Client: The target is the DUF3850 domain-containing protein from Parvicella tangerina: MAINKLILISTLVLLYSAYFTQNKSCRIECSSFREGRFVVNRGLENEIIIARSKLYQKDISEEGSELYKIIKVDSCDCYYEMILNSTNNSNSEEKFNEEILVGRIIRIEESYYVMRMSYKSNEDYYLDVEVHRIE

The starting nanobody is: QVQLQESGGGLVQPGGSLRLSCAASGSVSSIAAMGWYRQVPGKERELVATINHLDRLTFADSARGRFTISRGNAKNTVYLQMNNLKPEDTAVYYCWSRDVGLLSRETWGQGTQVTVSS

Co-folded model of the target and the binder:
């Protein structure tokens, strides 16, 4: 058995261990929220229903709906980048057509998670929302 | 939560100027845009001017060239400088704000009367 085979096996073990370490470095695991239906402000006048699939998130309220295309998700399913795909919300006078909307799940509680919403272009402006699963 | 307080309205002669101020309070970090709309009785509320989180400006055609919008040193104040005022600028002016990302979550001020008497 050549020394070169032992070096190769050791190298593969080191690469495999580094790969696992990277995958296990998630501070929060968010995969259970990757898809489903959720609600913000349940029972209030500004209630929003969220329907999330692999490629899209639809936000629905009494005032209209917006469809976002999900263009990036991190390996822990905790970080999302989304772009506005379509809207029928009559209240919007300010256009954010080119903005990438960022969602970070920053905390998980027993019955809800907290998502920090911001624009990638300037994260100093953000909104934290409590999101409750409904299925 | 965000609350908006307006000031600076009043009566002015044609050709005159007014400066409107709006101060936001509460959770001001969520404000992605601020600005001004106006309403003439019996008509729909219409855009005047806005400024967003990148300091990009939007103006109605009727305001372009005569009005300017600016932000104060903090994120929570916006100013509308109105020059060369005309009788058709007579309206109630509303401060407006929009939050980051959630179906145009909007906040409106109480409104301030601007009257341009001929």
């Amino acid at each position: 058995m050549a020394i070169n085979k032992l070096i190769l096996i050791s190298t593969l073990v080191l690469l495999y261990s580094a790969y696992f370490t990277q995958n296990k470095s998630c501070r929060i695991e968010c995969s259970s929220f990757r898809e489903g239906r959720f609600v913000v402000n349940r029972g209030l006048e500004n209630e929003i229903i969220i329907a999330r699939s692999k490629l899209y998130q639809k936000d629905i309220s009494e005032e209209g709906s917006e469809l976002y295309k999900i263009i990036k998700v991190d390996s822990c399913d905790c970080y999302y980048e989304m772009i506005l795909n379509s809207t029928n919300n009559s209240n919007s006078e300010e256009k954010f057509n080119e903005e990438i909307l960022v969602g970070r799940i920053i905390r998980i509680e027993e019955s809800y998670y907290v998502m920090r919403m911001s624009y990638k272009s300037n994260e100093d402006y953000y909104l934290d929302v409590e999101v409750h699963r409904i299925e | 939560q965000v609350q908006l307080q307006e000031s600076g309205g009043g009566l002015v002669q044609p050709g005159g100027s007014l400066r409107l101020s709006c101060a936001a309070s509460g959770s001001v970090s969520s404000i992605a845009a601020m600005g001004w709309y106006r309403q003439v009785p019996g008509k729909e509320r219409e855009l005047v001017a806005t400024i967003n989180h990148l300091d990009r400006l939007t103006f109605a055609d009727s305001a372009r060239g005569r009005f300017t919008i600016s932000r104060g040193n903090a994120k929570n104040t916006v100013y509308l400088q109105m020059n060369n005022l005309k009788p058709e600028d007579t309206a109630v002016y509303y401060c407006w704000s929009r939050d980051v990302g959630l179906l145009s979550r909007e906040t409106w001020g109480q409104g301030t009367q601007v009257t341009v008497s001929s």

Consultant: All structures and binding effects here come from computed models of the complex, not from measurements.

Client: Numbering sequentially along each chain, what about tyrosine in place of the binder's Leu103 and glutamine in place of Ser104?

Consultant: In CDR3, Leu103 rests against target Ile48, Asp59, Ile60, Ser61, Ser65 and Glu66, while Ser104 hydrogen-bonds to target Asn89. This mutant is predicted to destabilize the complex greatly, so the starting design remains the template. The binder docks differently, with Tyr103 over by target Met117 and Tyr119, and Gln104 making no lasting contact. The ring may not fit leucine's site.

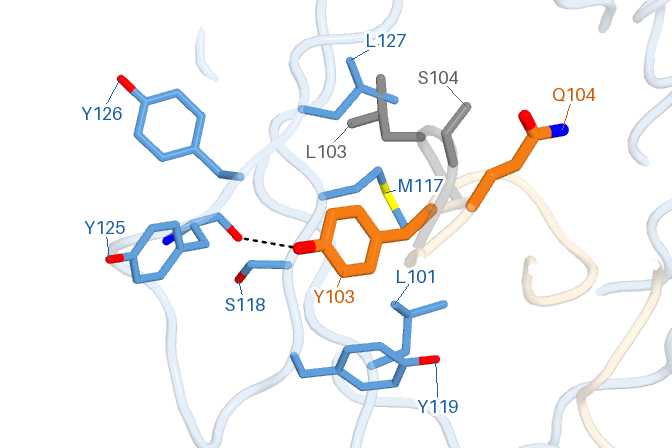
Tyr103 and Gln104 with target Met117, Tyr119 and Tyr126, the old binder overlaid on the new pose (old side chains gray, new orange, target blue). These views use one predicted model apiece and draw its polar contacts as dashes; some don't hold up in repeat predictions, and the text doesn't count them.

Client: And isoleucine in place of Leu54, alanine in place of Leu102 and tyrosine in place of Arg105?

Consultant: Leu54 in CDR2 touches target Ser121. In CDR3, Leu102 meets target Ile48 and Leu127, and Arg105 grazes target Asn46 and Leu127. The result is a predicted gain, and this becomes the template. Ile54 keeps the Ser121 contact, Ala102 has no regular partner, and Tyr105 only brushes Asn46. These contacts do not explain the improvement.

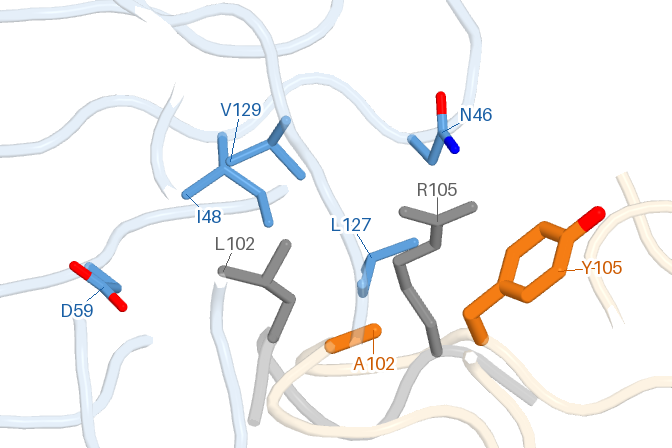
Ala102 and Tyr105 with target Asn46, Ile48 and Leu127.

Client: What about arginine in place of Ser30, isoleucine in place of Ala32 and isoleucine in place of Leu103?

Consultant: In CDR1, Ser30 pairs its backbone with that of target Tyr126, and Ala32 sits against target Phe96 and Tyr119. Leu103 now touches target Asp59, Ser61 and Glu66. The combination is computed to be highly unfavorable. No reliable binding arrangement emerges, perhaps because larger side chains crowd CDR1's close approach.

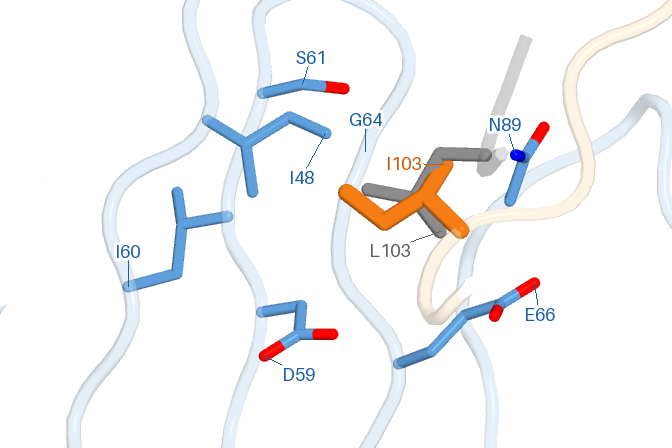
Ile103 with target Asp59, Ser61 and Glu66.

Client: Suppose we restore leucine in place of Ala102 and arginine in place of Tyr105?

Consultant: Ala102 has no consistent contact, and Tyr105 just reaches target Asn46. The reversal is predicted to be neutral, and the template stays. Leu102 touches target Ile50, Asp59 and Met117, and Arg105 leans on Asn46. Since this mutant differs from the start only by Ile54, that replacement probably accounts for the earlier gain.

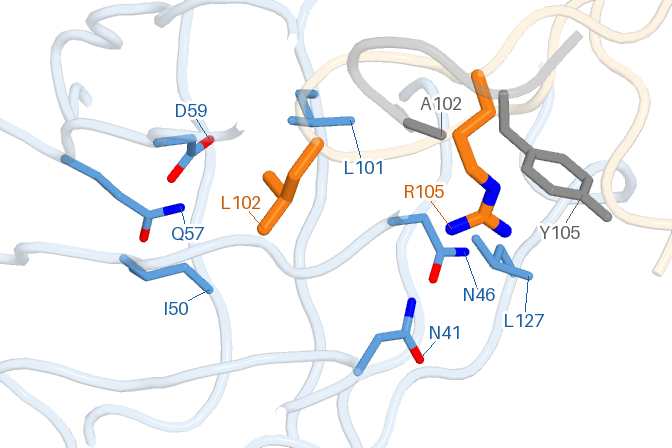
Leu102 and Arg105 with target Asn46, Ile50 and Asp59.

Client: How about leucine in place of Ile54, with threonine in place of Leu57?

Consultant: Both are in CDR2, where Ile54 touches target Ser121 and Leu57 has no steady partner. Here there is a large predicted loss. Leu54 still reaches Ser121 and Thr57 stays unengaged, but the binder shifts and Ser30 loses its backbone bond to target Tyr126. CDR2 may help position the other loops, though either replacement could be responsible.

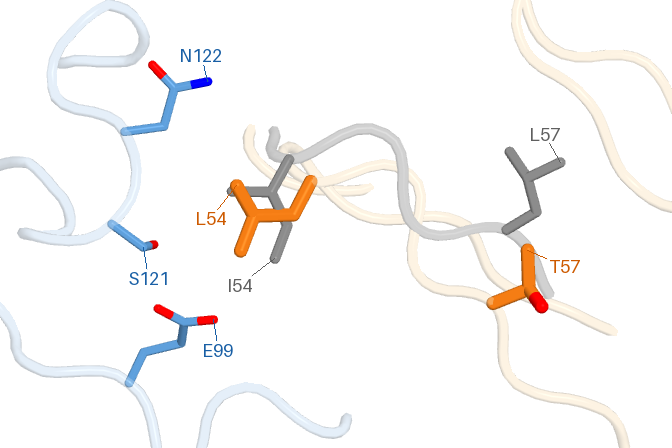
Leu54 and Thr57 with target Glu99, Ser121 and Asn122.

Client: What happens with arginine in place of Ser30, methionine in place of Leu103 and arginine in place of Tyr105?

Consultant: Ser30 lies along target Tyr126 and Leu127, Leu103 against target Asp59, Ser61 and Glu66, and Tyr105 near target Asn46. This set is predicted to be very damaging, leaving no dependable docking. Arg105 is tolerated alongside Leu102, so suspicion falls on the other two replacements.

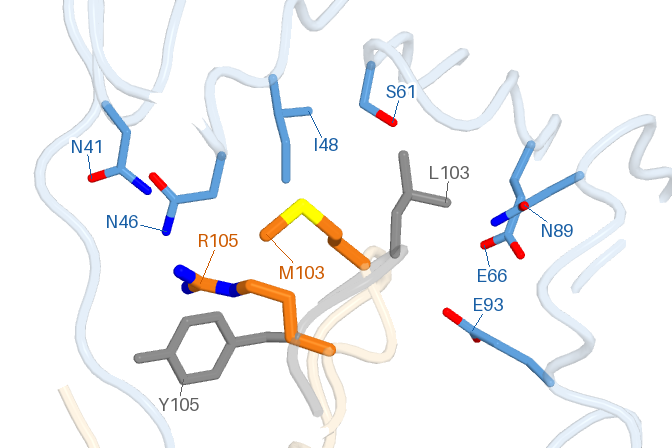
Met103 and Arg105, overlaid on the template's pose, with target Asn46, Ser61 and Glu66.

Client: And glutamine in place of His53, with isoleucine in place of Leu103?

Consultant: His53 in CDR2 nestles among target Phe96, Glu99, Tyr119 and Tyr125 and hydrogen-bonds to target Ser121 and Asn122. Leu103 spans target Asp59, Ser61 and Glu66. The pair is predicted to destabilize the complex severely. Gln53 keeps the hydrogen bonds but loses Phe96 and Glu99, while Ile103 retains only Asp59. Shape probably matters, since glutamine lacks the flat ring and isoleucine branches closer to the backbone.

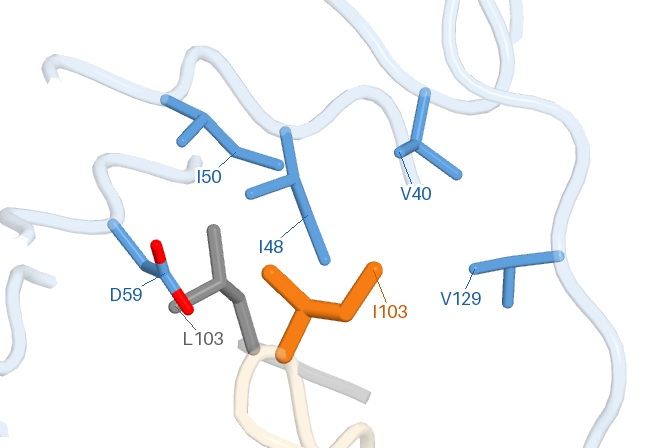
Ile103 with target Ile48, Ile50 and Asp59, the old binder overlaid on the new pose.

Client: What of glycine in place of Ser29, isoleucine in place of Gly101 and arginine in place of Leu103?

Consultant: Ser29 and Gly101 hydrogen-bond through their backbones to target Tyr126 and Tyr119, respectively, and Leu103 lies by target Asp59 and Glu66. The predicted loss is large, with no trustworthy placement of the binder. Arginine might seem suited to those acidic neighbors, but any benefit could be outweighed by a looser CDR1 or crowding at position 101.

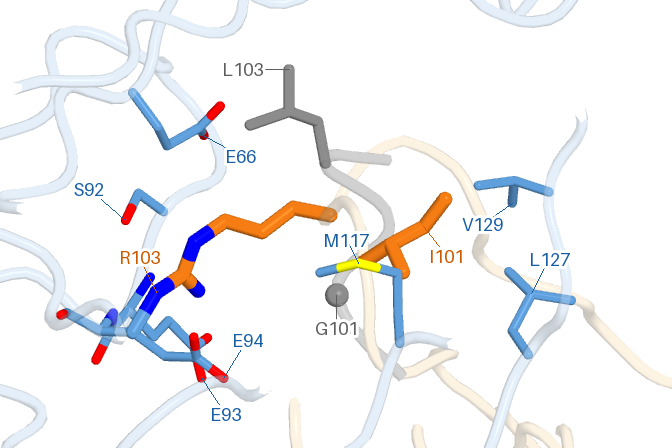
Arg103 and Ile101 with target Glu66, Glu93 and Met117.

Client: How do asparagine in place of Ser29, leucine in place of Ser30 and aspartate in place of Glu106 fare?

Consultant: Both serines pair with the backbone of target Tyr126, while Glu106 in CDR3 skims target Asn91. The mutant is computed to be strongly unfavorable, and its position on the target is uncertain. Bulkier residues may obstruct the backbone pairing.

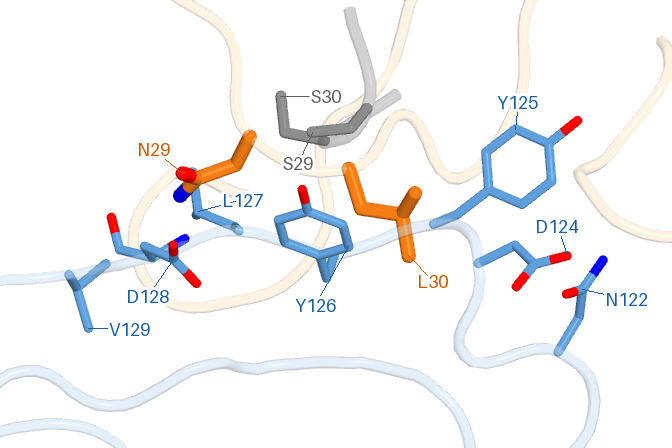
Asn29 and Leu30, overlaid on the template's pose, with target Tyr125, Tyr126 and Leu127.

Client: What about tryptophan in place of His53, histidine in place of Arg98 and threonine in place of Leu103?

Consultant: His53 sits among target Phe96, Tyr119 and Tyr125, Arg98 in CDR3 touches target Glu93 and Phe96, and Leu103 meets target Asp59, Ser61 and Glu66. These replacements are predicted to be severely damaging. No convincing complex forms in the model. Tryptophan may be too large for its site, or threonine too short and polar.

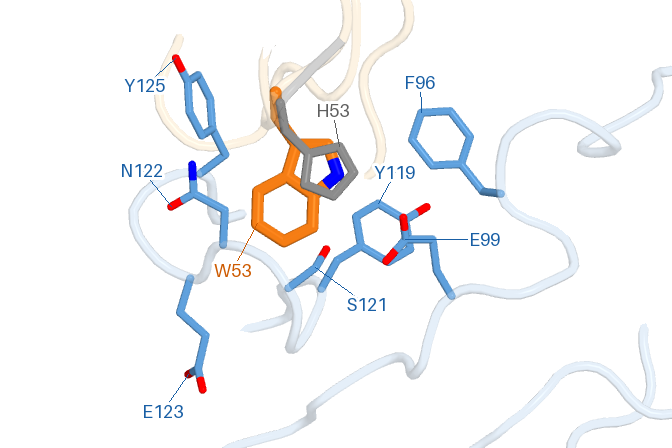
Trp53, overlaid on the template's pose, with target Phe96, Tyr119 and Tyr125.

Client: And methionine in place of Ile31, with proline in place of Ala102?

Consultant: Ile31 in CDR1 grazes target Tyr125, and Ala102 lacks a steady contact. The pair is predicted to stabilize the complex and becomes the template. Met31 still only brushes Tyr125, but Pro102 settles against target Asp59, Tyr68 and Leu101. Leu103 regains target Ile60 and Ser65, and Tyr105 rests on target Asn46. Proline's rigid ring plausibly holds CDR3 in a fitting shape, although Met31 may also contribute.

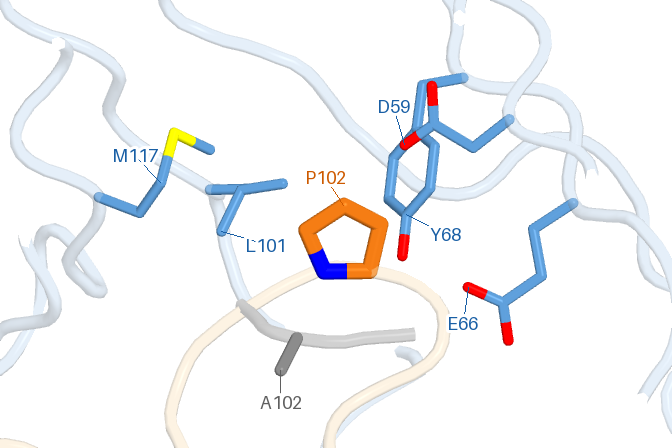
Pro102 with target Asp59, Tyr68 and Leu101, the old binder overlaid on the new pose.

Client: What follows from valine in place of Leu103 and phenylalanine in place of Tyr105?

Consultant: Leu103 now fills a site including target Ile48, Asp59 to Ser61 and Gly64 to Glu66, with a backbone hydrogen bond to Glu66. Tyr105 touches target Asn46. This is computed to be unfavorable. Phe105 adds target Ile48 and Leu127, but Val103 touches only target Asn91, and Pro102 loses its partners. Valine seems too short to anchor the loop.

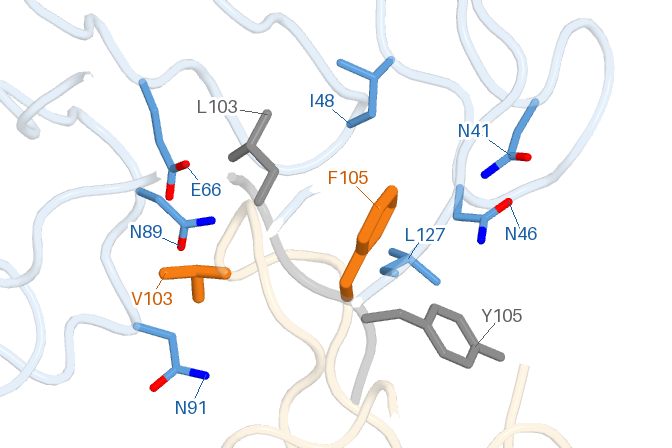
Val103 and Phe105 with target Asn46, Ile48, Asn91 and Leu127.

Client: How about tyrosine in place of Arg98 and glutamate in place of Val100?

Consultant: Arg98 leans on target Phe96, and Val100 covers target Met117, Ser118, Tyr119, Tyr125 and Tyr126. A large predicted loss follows, with no well-defined binding mode. Burying a charge in that mostly nonpolar patch is probably costly, though Tyr98 could share the blame.

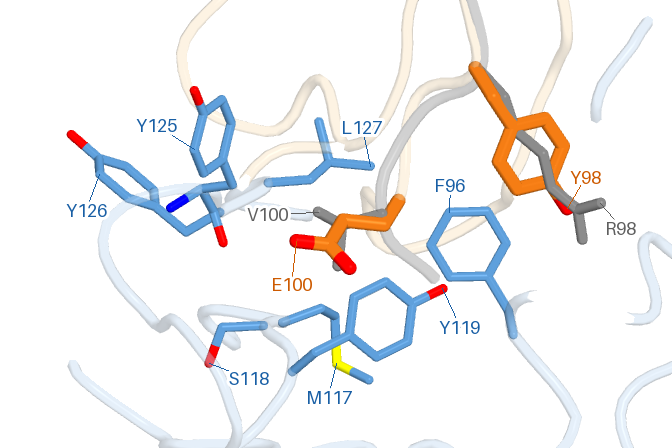
Tyr98 and Glu100, overlaid on the template's pose, with target Phe96, Met117 and Tyr119.

Client: And arginine in place of Ser30, serine in place of Gly101 and tyrosine in place of Pro102?

Consultant: Ser30 and Gly101 make backbone bonds to target Tyr126 and Tyr119, and Pro102 meets target Asp59, Tyr68 and Leu101. The mutant is predicted to be highly damaging and cannot be placed reliably. Added bulk and an altered CDR3 backbone are both plausible causes.

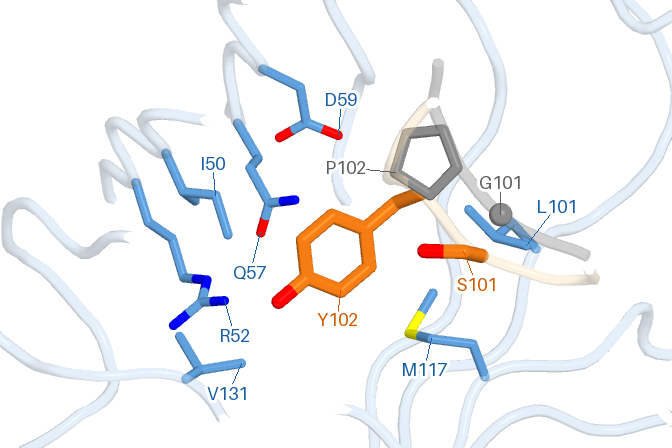
Ser101 and Tyr102 with target Asp59, Leu101 and Met117.

Client: What about threonine in place of Ser29, valine in place of Ala33 and proline in place of Arg98?

Consultant: Ser29 pairs with target Tyr126, while Ala33 and Arg98 both touch target Phe96. This is computed to be very unfavorable, and the docking is unresolved. Branched residues may crowd CDR1, and proline may distort the base of CDR3.

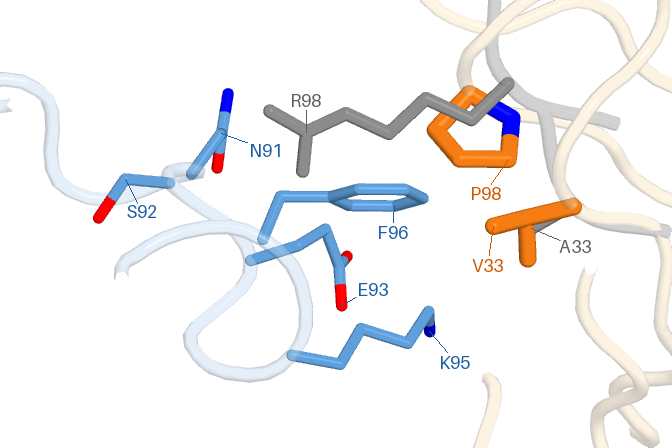
Val33 and Pro98, overlaid on the template's pose, with target Glu93, Lys95 and Phe96.

Client: Which design comes out best overall?

Consultant: The one carrying Met31, Ile54, Pro102 and Tyr105, a large predicted gain over the start with a confidently modelled interface: QVQLQESGGGLVQPGGSLRLSCAASGSVSSMAAMGWYRQVPGKERELVATINHIDRLTFADSARGRFTISRGNAKNTVYLQMNNLKPEDTAVYYCWSRDVGPLSYETWGQGTQVTVSS

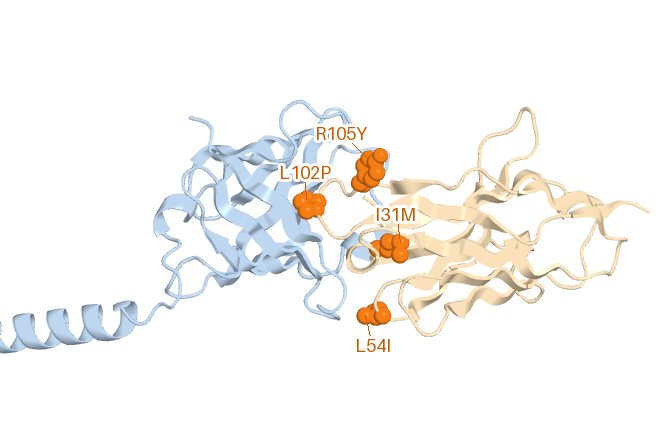
The final complex, with the target pale blue, the binder pale orange and side chains that differ from the start as orange spheres.

Client: So what does this target want from a binder?

Consultant: The predictions favor small CDR1 residues, with Ser29 and Ser30 pairing with the backbone of target Tyr126, and Ala32 and Ala33 against target Phe96. In CDR2 they favor His53, which combines a compact ring with hydrogen bonding, and isoleucine at 54. CDR3 does best with Arg98 on target Phe96, nonpolar Val100 on the patch around target Tyr119, glycine at 101, proline at 102 and Leu103 as an anchor. Position 105 appears more forgiving.

They argue against bulk at binder positions 29, 30, 32 and 33, charge at 100, a side chain at 101, and even close relatives of leucine at 103. Every mutant combines replacements, so these preferences for individual positions remain inferences.